# Fitting a helical minibinder to a MarR family regulator

An arginine stood on a helix of the target, close in sequence to a run of alternating prolines. Arginine offers a partner two kinds of chemistry: a charged tip that can pair with an acid, and a hydrocarbon stem that can lie against nonpolar groups. The target was a bacterial MarR family transcriptional regulator, and the binder was a 68-residue minibinder with two helices.

Target sequence: MLQYDFQNSVGYWIHMTARMYDRVMHQELLPEGITHRQCQVLAWLAHEGELSQVDLADRMNIEPPTLVRILDRMERDGLIERQGCPGDRRRKIIRPLPAAQPVWRKLVECFRRVRERATRNLTAEQRRTLQELLQLVQANLSEDEGSKVPDAAARRPRVSEAALPPSPAPLAAVGPAVAAKDS

Starting binder: SKTKEEILEEMKAATGLFNRYASRVLKRLKAAGLDPAERERILKRYRKQKKVHIADMEELMREYEAAN

Predicted structure:
Amino acid sequence: MLQYDFQNSVGYWIHMTARMYDRVMHQELLPEGITHRQCQVLAWLAHEGELSQVDLADRMNIEPPTLVRILDRMERDGLIERQGCPGDRRRKIIRPLPAAQPVWRKLVECFRRVRERATRNLTAEQRRTLQELLQLVQANLSEDEGSKVPDAAARRPRVSEAALPPSPAPLAAVGPAVAAKDS
Amino acid sequence: SKTKEEILEEMKAATGLFNRYASRVLKRLKAAGLDPAERERILKRYRKQKKVHIADMEELMREYEAAN
Repeated sequence: MLQYDFQNSVGYWIHMTARMYDRVMHQELLPEGITHRQCQVLAWLAHEGELSQVDLADRMNIEPPTLVRILDRMERDGLIERQGCPGDRRRKIIRPLPAAQPVWRKLVECFRRVRERATRNLTAEQRRTLQELLQLVQANLSEDEGSKVPDAAARRPRVSEAALPPSPAPLAAVGPAVAAKDS
Repeated sequence: SKTKEEILEEMKAATGLFNRYASRVLKRLKAAGLDPAERERILKRYRKQKKVHIADMEELMREYEAAN
């Protein structure tokens, strides 16, 4: 008999919550005509400015051929451009184009609606505590990866902004290193 | 709802992105060895991106006038 006390497992609840969050996010994105994968591309570019194709595939946890198909469509739609690096034909840099800005603002509004729906019965204090606890859990899980400390210690963020890259990227559109873009 | 200040920050971000893109286009147009077909493709893309940027700014200005 396969037995395990799932109901008292923090890991079970994290996993199930992420699946439900992704489902609701997908439903909110449908009217905007953007797939969840395309949304993740824009979110990573918003977070980092520009990225190589290899690095973007790694952050999205997908295979490079899958990413190429997504980027082909986005480039056709005028949302991004790809440019080869001088001296390294294997690297292409992905940049957002001006037409991505109005799309991105609509996506940010989708992020706000899902966040408010997910947290509507939580006080402001409970929302902050939940975020802090999830960040601590993520820091614990990343501790054994090469003994690196999470990078965000430059200019001394006041909390442990280990700057862990979010996965999925939409959840971190407002990330620990909150720039001037609040939501 | 967004404040006037938040909308101004969005306008600044959109303008900054467009200005950086426009600077890259100018550099490409000045490059030696640019043939006429490539030049026209670059200009066509630029005009399309500029049209979207202008429409975006017009919508942001309407939001600004309606905000607190």

All structures and binding effects described here were predicted by computation, and none was measured. A script chose the swaps and made each variant from the best design so far, called the parent. Swaps always refer to the binder, and residues numbered above 68 belong to the target. The first parent was the starting design, which could not be placed reliably on the target.

## 1. A14T and Q49L

Binder Ala14, in helix 1, became a branched threonine, and Gln49, in helix 2, a nonpolar leucine. Neither old residue had a known partner. The variant was predicted to bind worse and was dropped. Its placement was also uncertain, so no contact could explain the loss.

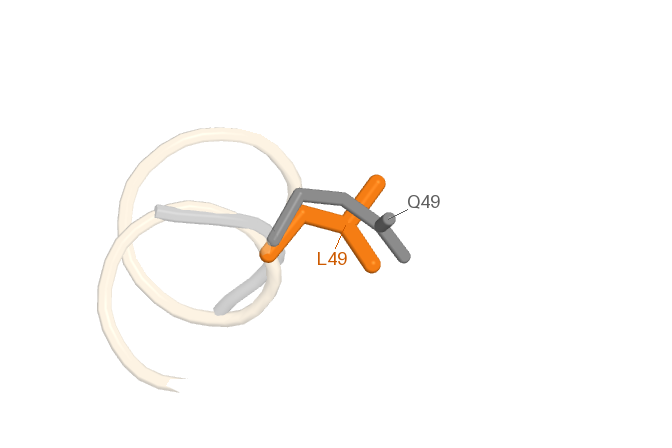
Q49L, with the old side chain gray and the new one orange; target residues, blue in close-ups, are too distant to appear here. Dashes in these pictures mark polar contacts in a single prediction; the text counts only contacts that most of the models share.

## 2. E10K and R24D

Two charges on helix 1 were reversed, at Glu10 and Arg24, whose contacts in the parent were undefined. The pair was predicted to be deleterious. The swaps rearranged the charge along the helix, but without a dependable pose the effect could not be traced to any part of the target.

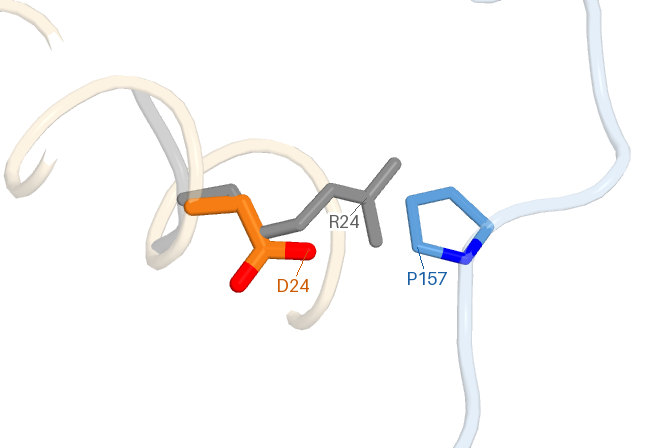
R24D, with target Pro157 drawn.

## 3. R24I and D56G

Isoleucine replaced Arg24, and glycine replaced Asp56 in helix 2, removing two charges with no assigned partners. Predicted binding was worse, and no clear pose emerged. Glycine tends to loosen helices, which may have contributed, although its effect was not separated from that of the isoleucine.

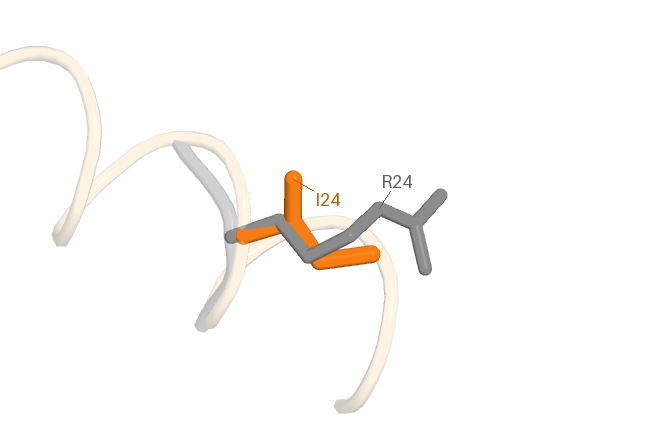
R24I, with no target residue near enough to draw.

## 4. L17Q and L60Y

Each helix gave up a leucine whose contacts were unknown: Leu17 became a polar glutamine and Leu60 a bulkier tyrosine. The variant was predicted to bind worse than the parent. It found no settled position, leaving the cause open.

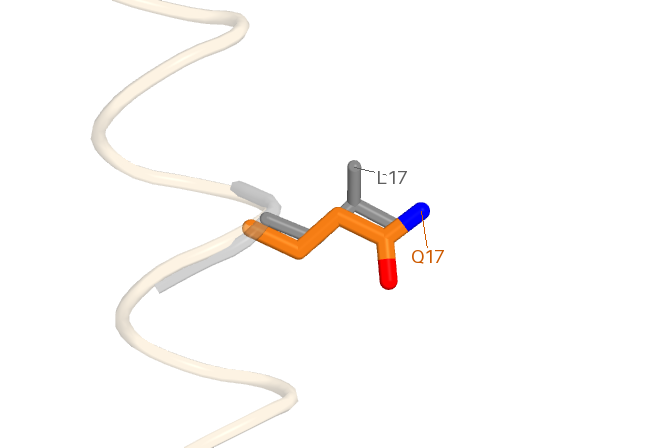
L17Q, with no target residue within drawing distance.

## 5. Y21H and R45E

Tyr21 in helix 1 became a smaller histidine, while Arg45 in helix 2 became an oppositely charged glutamate. Neither had an established contact. These swaps were predicted to be deleterious, so the starting design remained the parent. The modelled complex was too uncertain to suggest why.

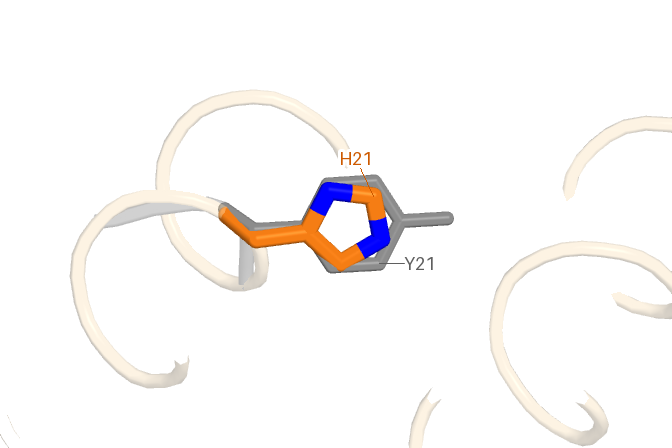
Y21H, with no target residue close by.

## 6. E10Q, L17I and D56L

This variant removed the acids at Glu10 and Asp56 and exchanged Leu17 for its isomer, isoleucine. The partners of all three were undefined. It was predicted to bind worse and was set aside, with no trustworthy interface from which to infer a reason.

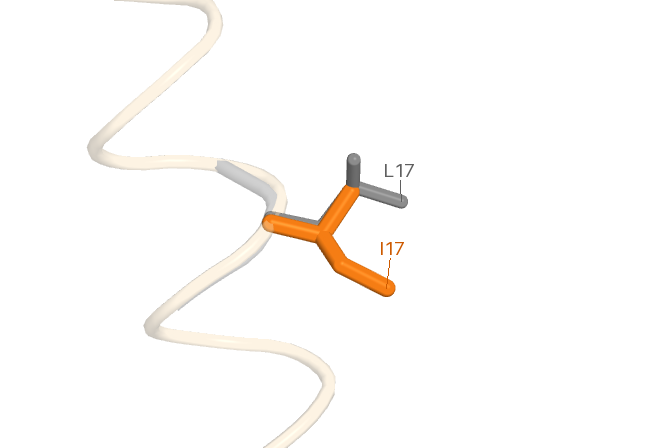
L17I, with no target residue in range.

## 7. R45M and V52A

On helix 2, Arg45 became an uncharged methionine and Val52 shrank to alanine. Neither old residue had a defined contact. The combination was predicted to be beneficial, and this variant became the parent.

The binder now took up a definite pose. Ala52 rested against target Ala99, while Met45 only grazed target Leu97. On helix 1, Leu17 and Phe18 met target Pro98, flanked by salt bridges from Glu10 to target Arg105 and from Arg24 to target Glu81. Removing a charge near the nonpolar Leu97 may have let the binder settle, or the smaller alanine may have eased its approach. Neither swap was tested alone.

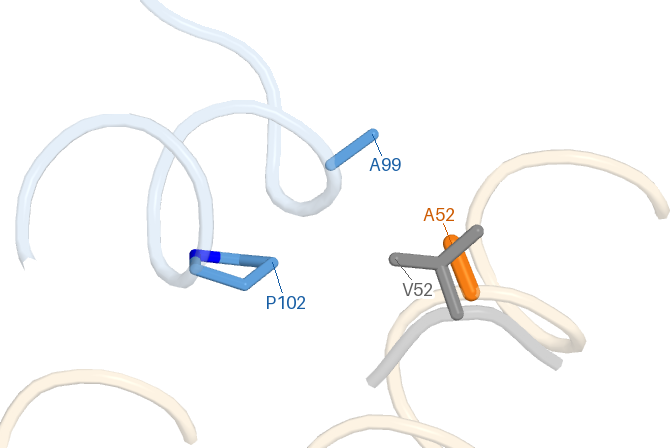
V52A, with target Ala99 and Pro102.

## 8. A13S, A52V and H53F

Ala13, which brushed target Gln101, became serine. Ala52, which lay against target Ala99, returned to valine, and His53, which had no lasting target contact, became phenylalanine. The variant was predicted to bind worse and was not kept.

Ser13 formed a hydrogen bond to Gln101, Val52 stayed against Ala99, and binder Leu17 reached target Pro96. These contacts did not explain the decline: an interface can gain interactions and still fare worse overall.

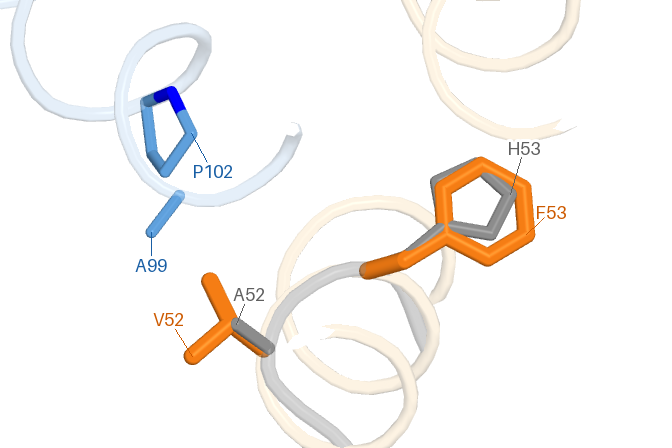
A52V and H53F, with target Ala99 and Pro102.

## 9. E10Q, A13T and F18M

All three swaps fell on helix 1. In the parent, Glu10 lay along target Arg105 and formed a salt bridge with it, Ala13 skimmed Gln101, and Phe18 covered Pro98. The set was predicted to be strongly deleterious.

The binder lost its defined pose. Glutamine lacks the charge for a salt bridge, and methionine lacks the flat aromatic face that suits a proline ring. Either loss could have mattered, as could the branched threonine, which is less suited to a helix than alanine.

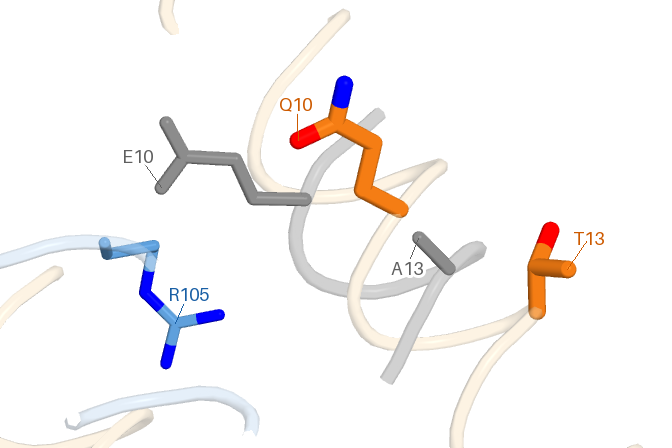
E10Q and A13T laid onto the parent's pose, with target Arg105.

## 10. E10W, L17I and R24D

Tryptophan replaced Glu10, the partner of target Arg105, and isoleucine replaced Leu17, which sat against target Pro98 and Gln101. Aspartate replaced Arg24, which paired with target Glu81 and leaned on Arg95 despite their shared positive charge. Predicted binding was far worse.

No reliable placement survived. Both salt bridges were ruled out, and in the parent's pose Asp24 would have faced another acid. These are plausible causes, though the altered branching at position 17 may also have spoiled the fit.

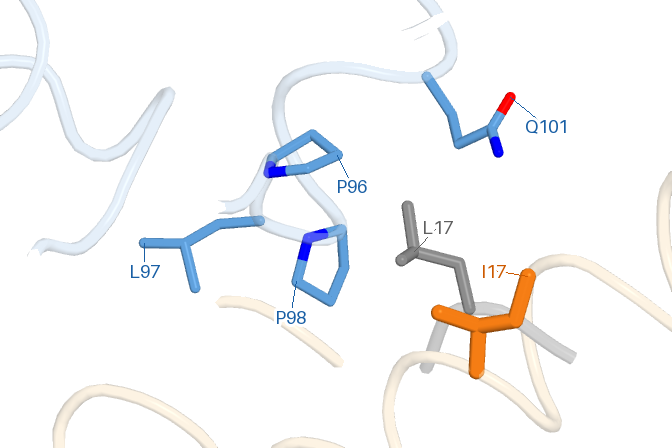
L17I laid onto the parent's pose, with target Pro96, Leu97, Pro98 and Gln101.

## 11. A13S and D56F

Ala13, at the fringe of target Gln101, became serine. Asp56, which touched target Pro102 and formed a salt bridge with Arg105, became phenylalanine. The pair was predicted to be about neutral, and the parent was retained.

Ser13 made only glancing contact with Gln101, while Phe56 spread across Gln101, Pro102 and Arg105. Elsewhere, binder Met45 met target Gly78, and binder Glu63 paired with Arg105. Broader packing and a substitute salt bridge may have roughly offset the lost aspartate.

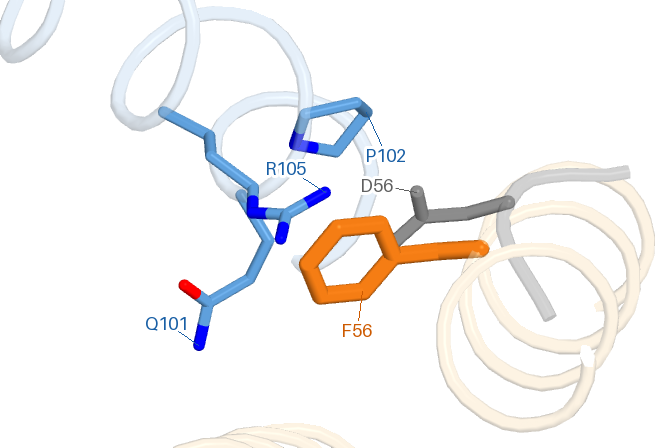
D56F, with target Gln101, Pro102 and Arg105.

## 12. A13N, L34K and D56N

Asparagine replaced both Ala13, beside target Gln101, and Asp56, which engaged Pro102 and Arg105. Leu34, a loop residue with no consistent target contact, became lysine. The variant was predicted to bind much worse.

Its position on the target became uncertain. Losing the charge at position 56 seemed an incomplete explanation, since variant 11 had tolerated that. Crowding at position 13 or a disturbed binder loop may have added to the cost.

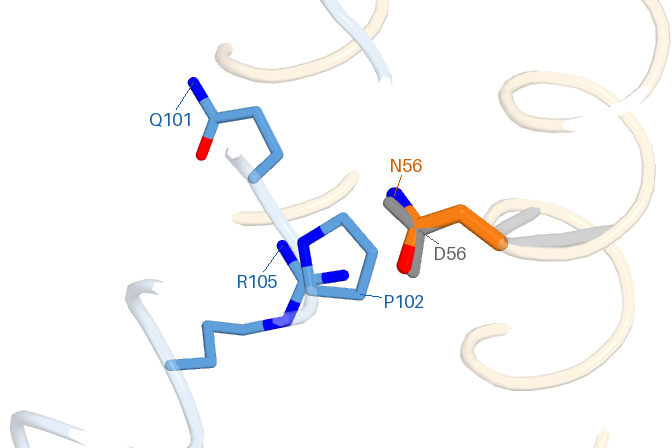
D56N laid onto the parent's pose, with target Gln101, Pro102 and Arg105.

## 13. L17N and R24D

Leu17, nestled against target Pro98 and Gln101, became asparagine. Arg24, which contacted target Glu81 and Arg95, became aspartate. Together they were predicted to be severely deleterious.

The binder could no longer be placed with confidence. A short polar amide is probably a poor cover for proline, and an acid would be expected to repel Glu81. The share of each swap remained unknown.

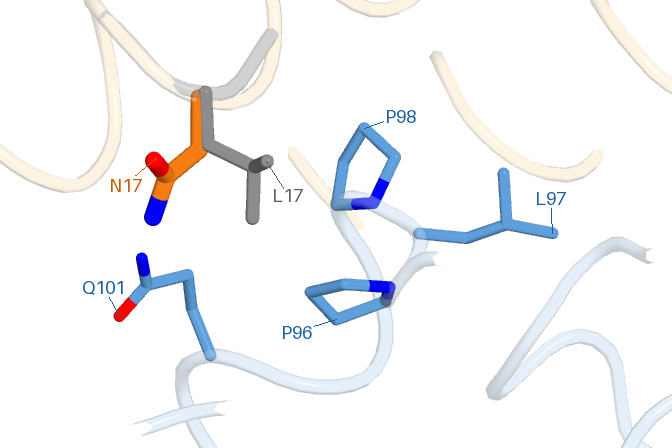
L17N laid onto the parent's pose, with target Pro96, Leu97, Pro98 and Gln101.

## 14. E10D and D56N

Two binder acids that formed salt bridges with target Arg105 were altered: Glu10 was shortened, and Asp56, also touching Pro102, became its neutral amide. The variant was predicted to bind worse and was discarded.

Asp10 still touched Arg105 but lost the salt bridge. Asn56 stayed on Pro102 and offered Arg105 a hydrogen bond. Binder Glu63 gained a salt bridge to that arginine, apparently too little compensation. Even conservative swaps can matter when an interaction depends on reach and charge.

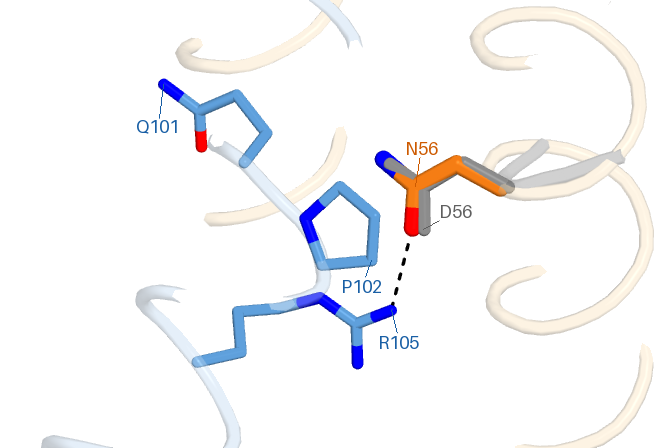
D56N, with target Gln101, Pro102 and Arg105.

## 15. T15I, A52V and D56F

Thr15, on helix 1 and without a stable target contact, became isoleucine. Ala52, against target Ala99, became valine, and Asp56, against Pro102 and paired with Arg105, became phenylalanine. The variant was predicted to bind far better and became the parent.

Val52 touched both Ala99 and Pro102, and Phe56 lay over Gln101, Pro102 and Arg105. Binder Leu17 extended to target Pro96, and binder Glu59 paired with Arg105, although binder Arg28 came near the like-charged Arg95. Ile15 made no steady contact.

Valine and phenylalanine, a helical turn apart, may have formed a continuous nonpolar patch around Pro102. Each had appeared without a net gain, in variants 8 and 11, so they may have worked together. However, those variants carried other swaps, and an indirect effect of Ile15 could not be excluded.

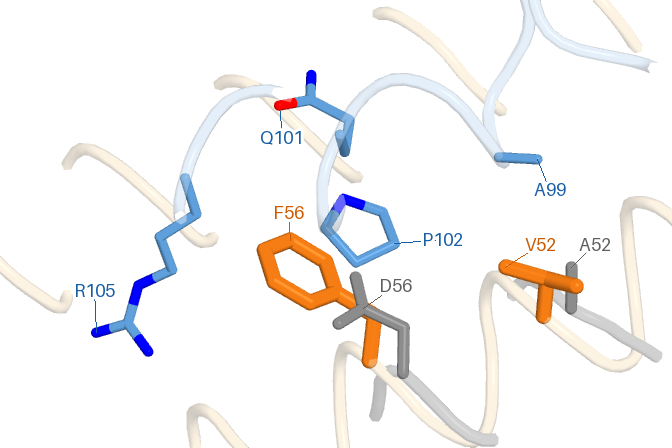
D56F and A52V, with target Ala99, Gln101, Pro102 and Arg105.

## The resulting design and the target's preferences

Variant 15 was the best design overall, with a confidently modelled interface and far better predicted binding than the start. It carried T15I, R45M and D56F, position 52 having returned to its original valine.

Final binder: SKTKEEILEEMKAAIGLFNRYASRVLKRLKAAGLDPAERERILKMYRKQKKVHIAFMEELMREYEAAN

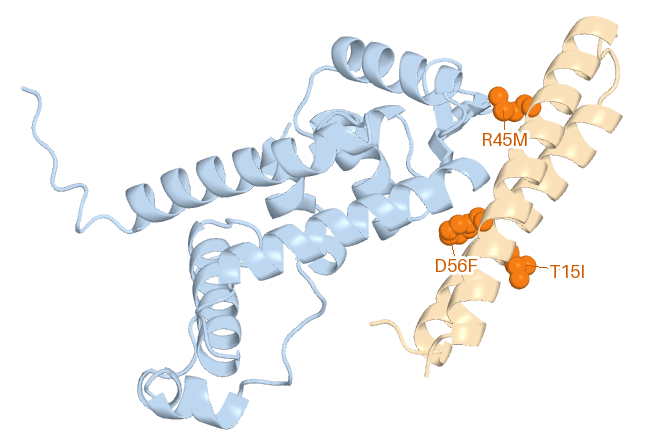
The whole final complex, with the target pale blue, the binder pale orange and the side chains that differ from the start as orange spheres.

The predictions favored a largely nonpolar cover for the target's proline-rich stretch from Pro96 to Pro102. Helix 1 supplied a small Ala14 against Gln101, an aliphatic Leu17 across the stretch, and aromatic Phe18 and Tyr21 against Pro98. Helix 2 supplied Val52 and Phe56 around Pro102, while the amide of Gln49 formed hydrogen bonds to the backbone of target Gly78 and Ala99.

At the flanks, the predictions favored complementary charges. Target Arg105 was met by long acids at binder positions 10, 59 and 63, with Phe56 and Leu60 packed alongside. Target Glu81 was met by binder Arg24 and Arg28, despite the nearby Arg95.

The changes to avoid were shortening or removing the acid at position 10, replacing Leu17 with a polar or differently branched residue, and giving up Arg24. Every variant with one of these was predicted to bind worse, although each also carried other swaps. The charge at position 56 appeared dispensable when an aromatic ring took its place and other acids paired with Arg105.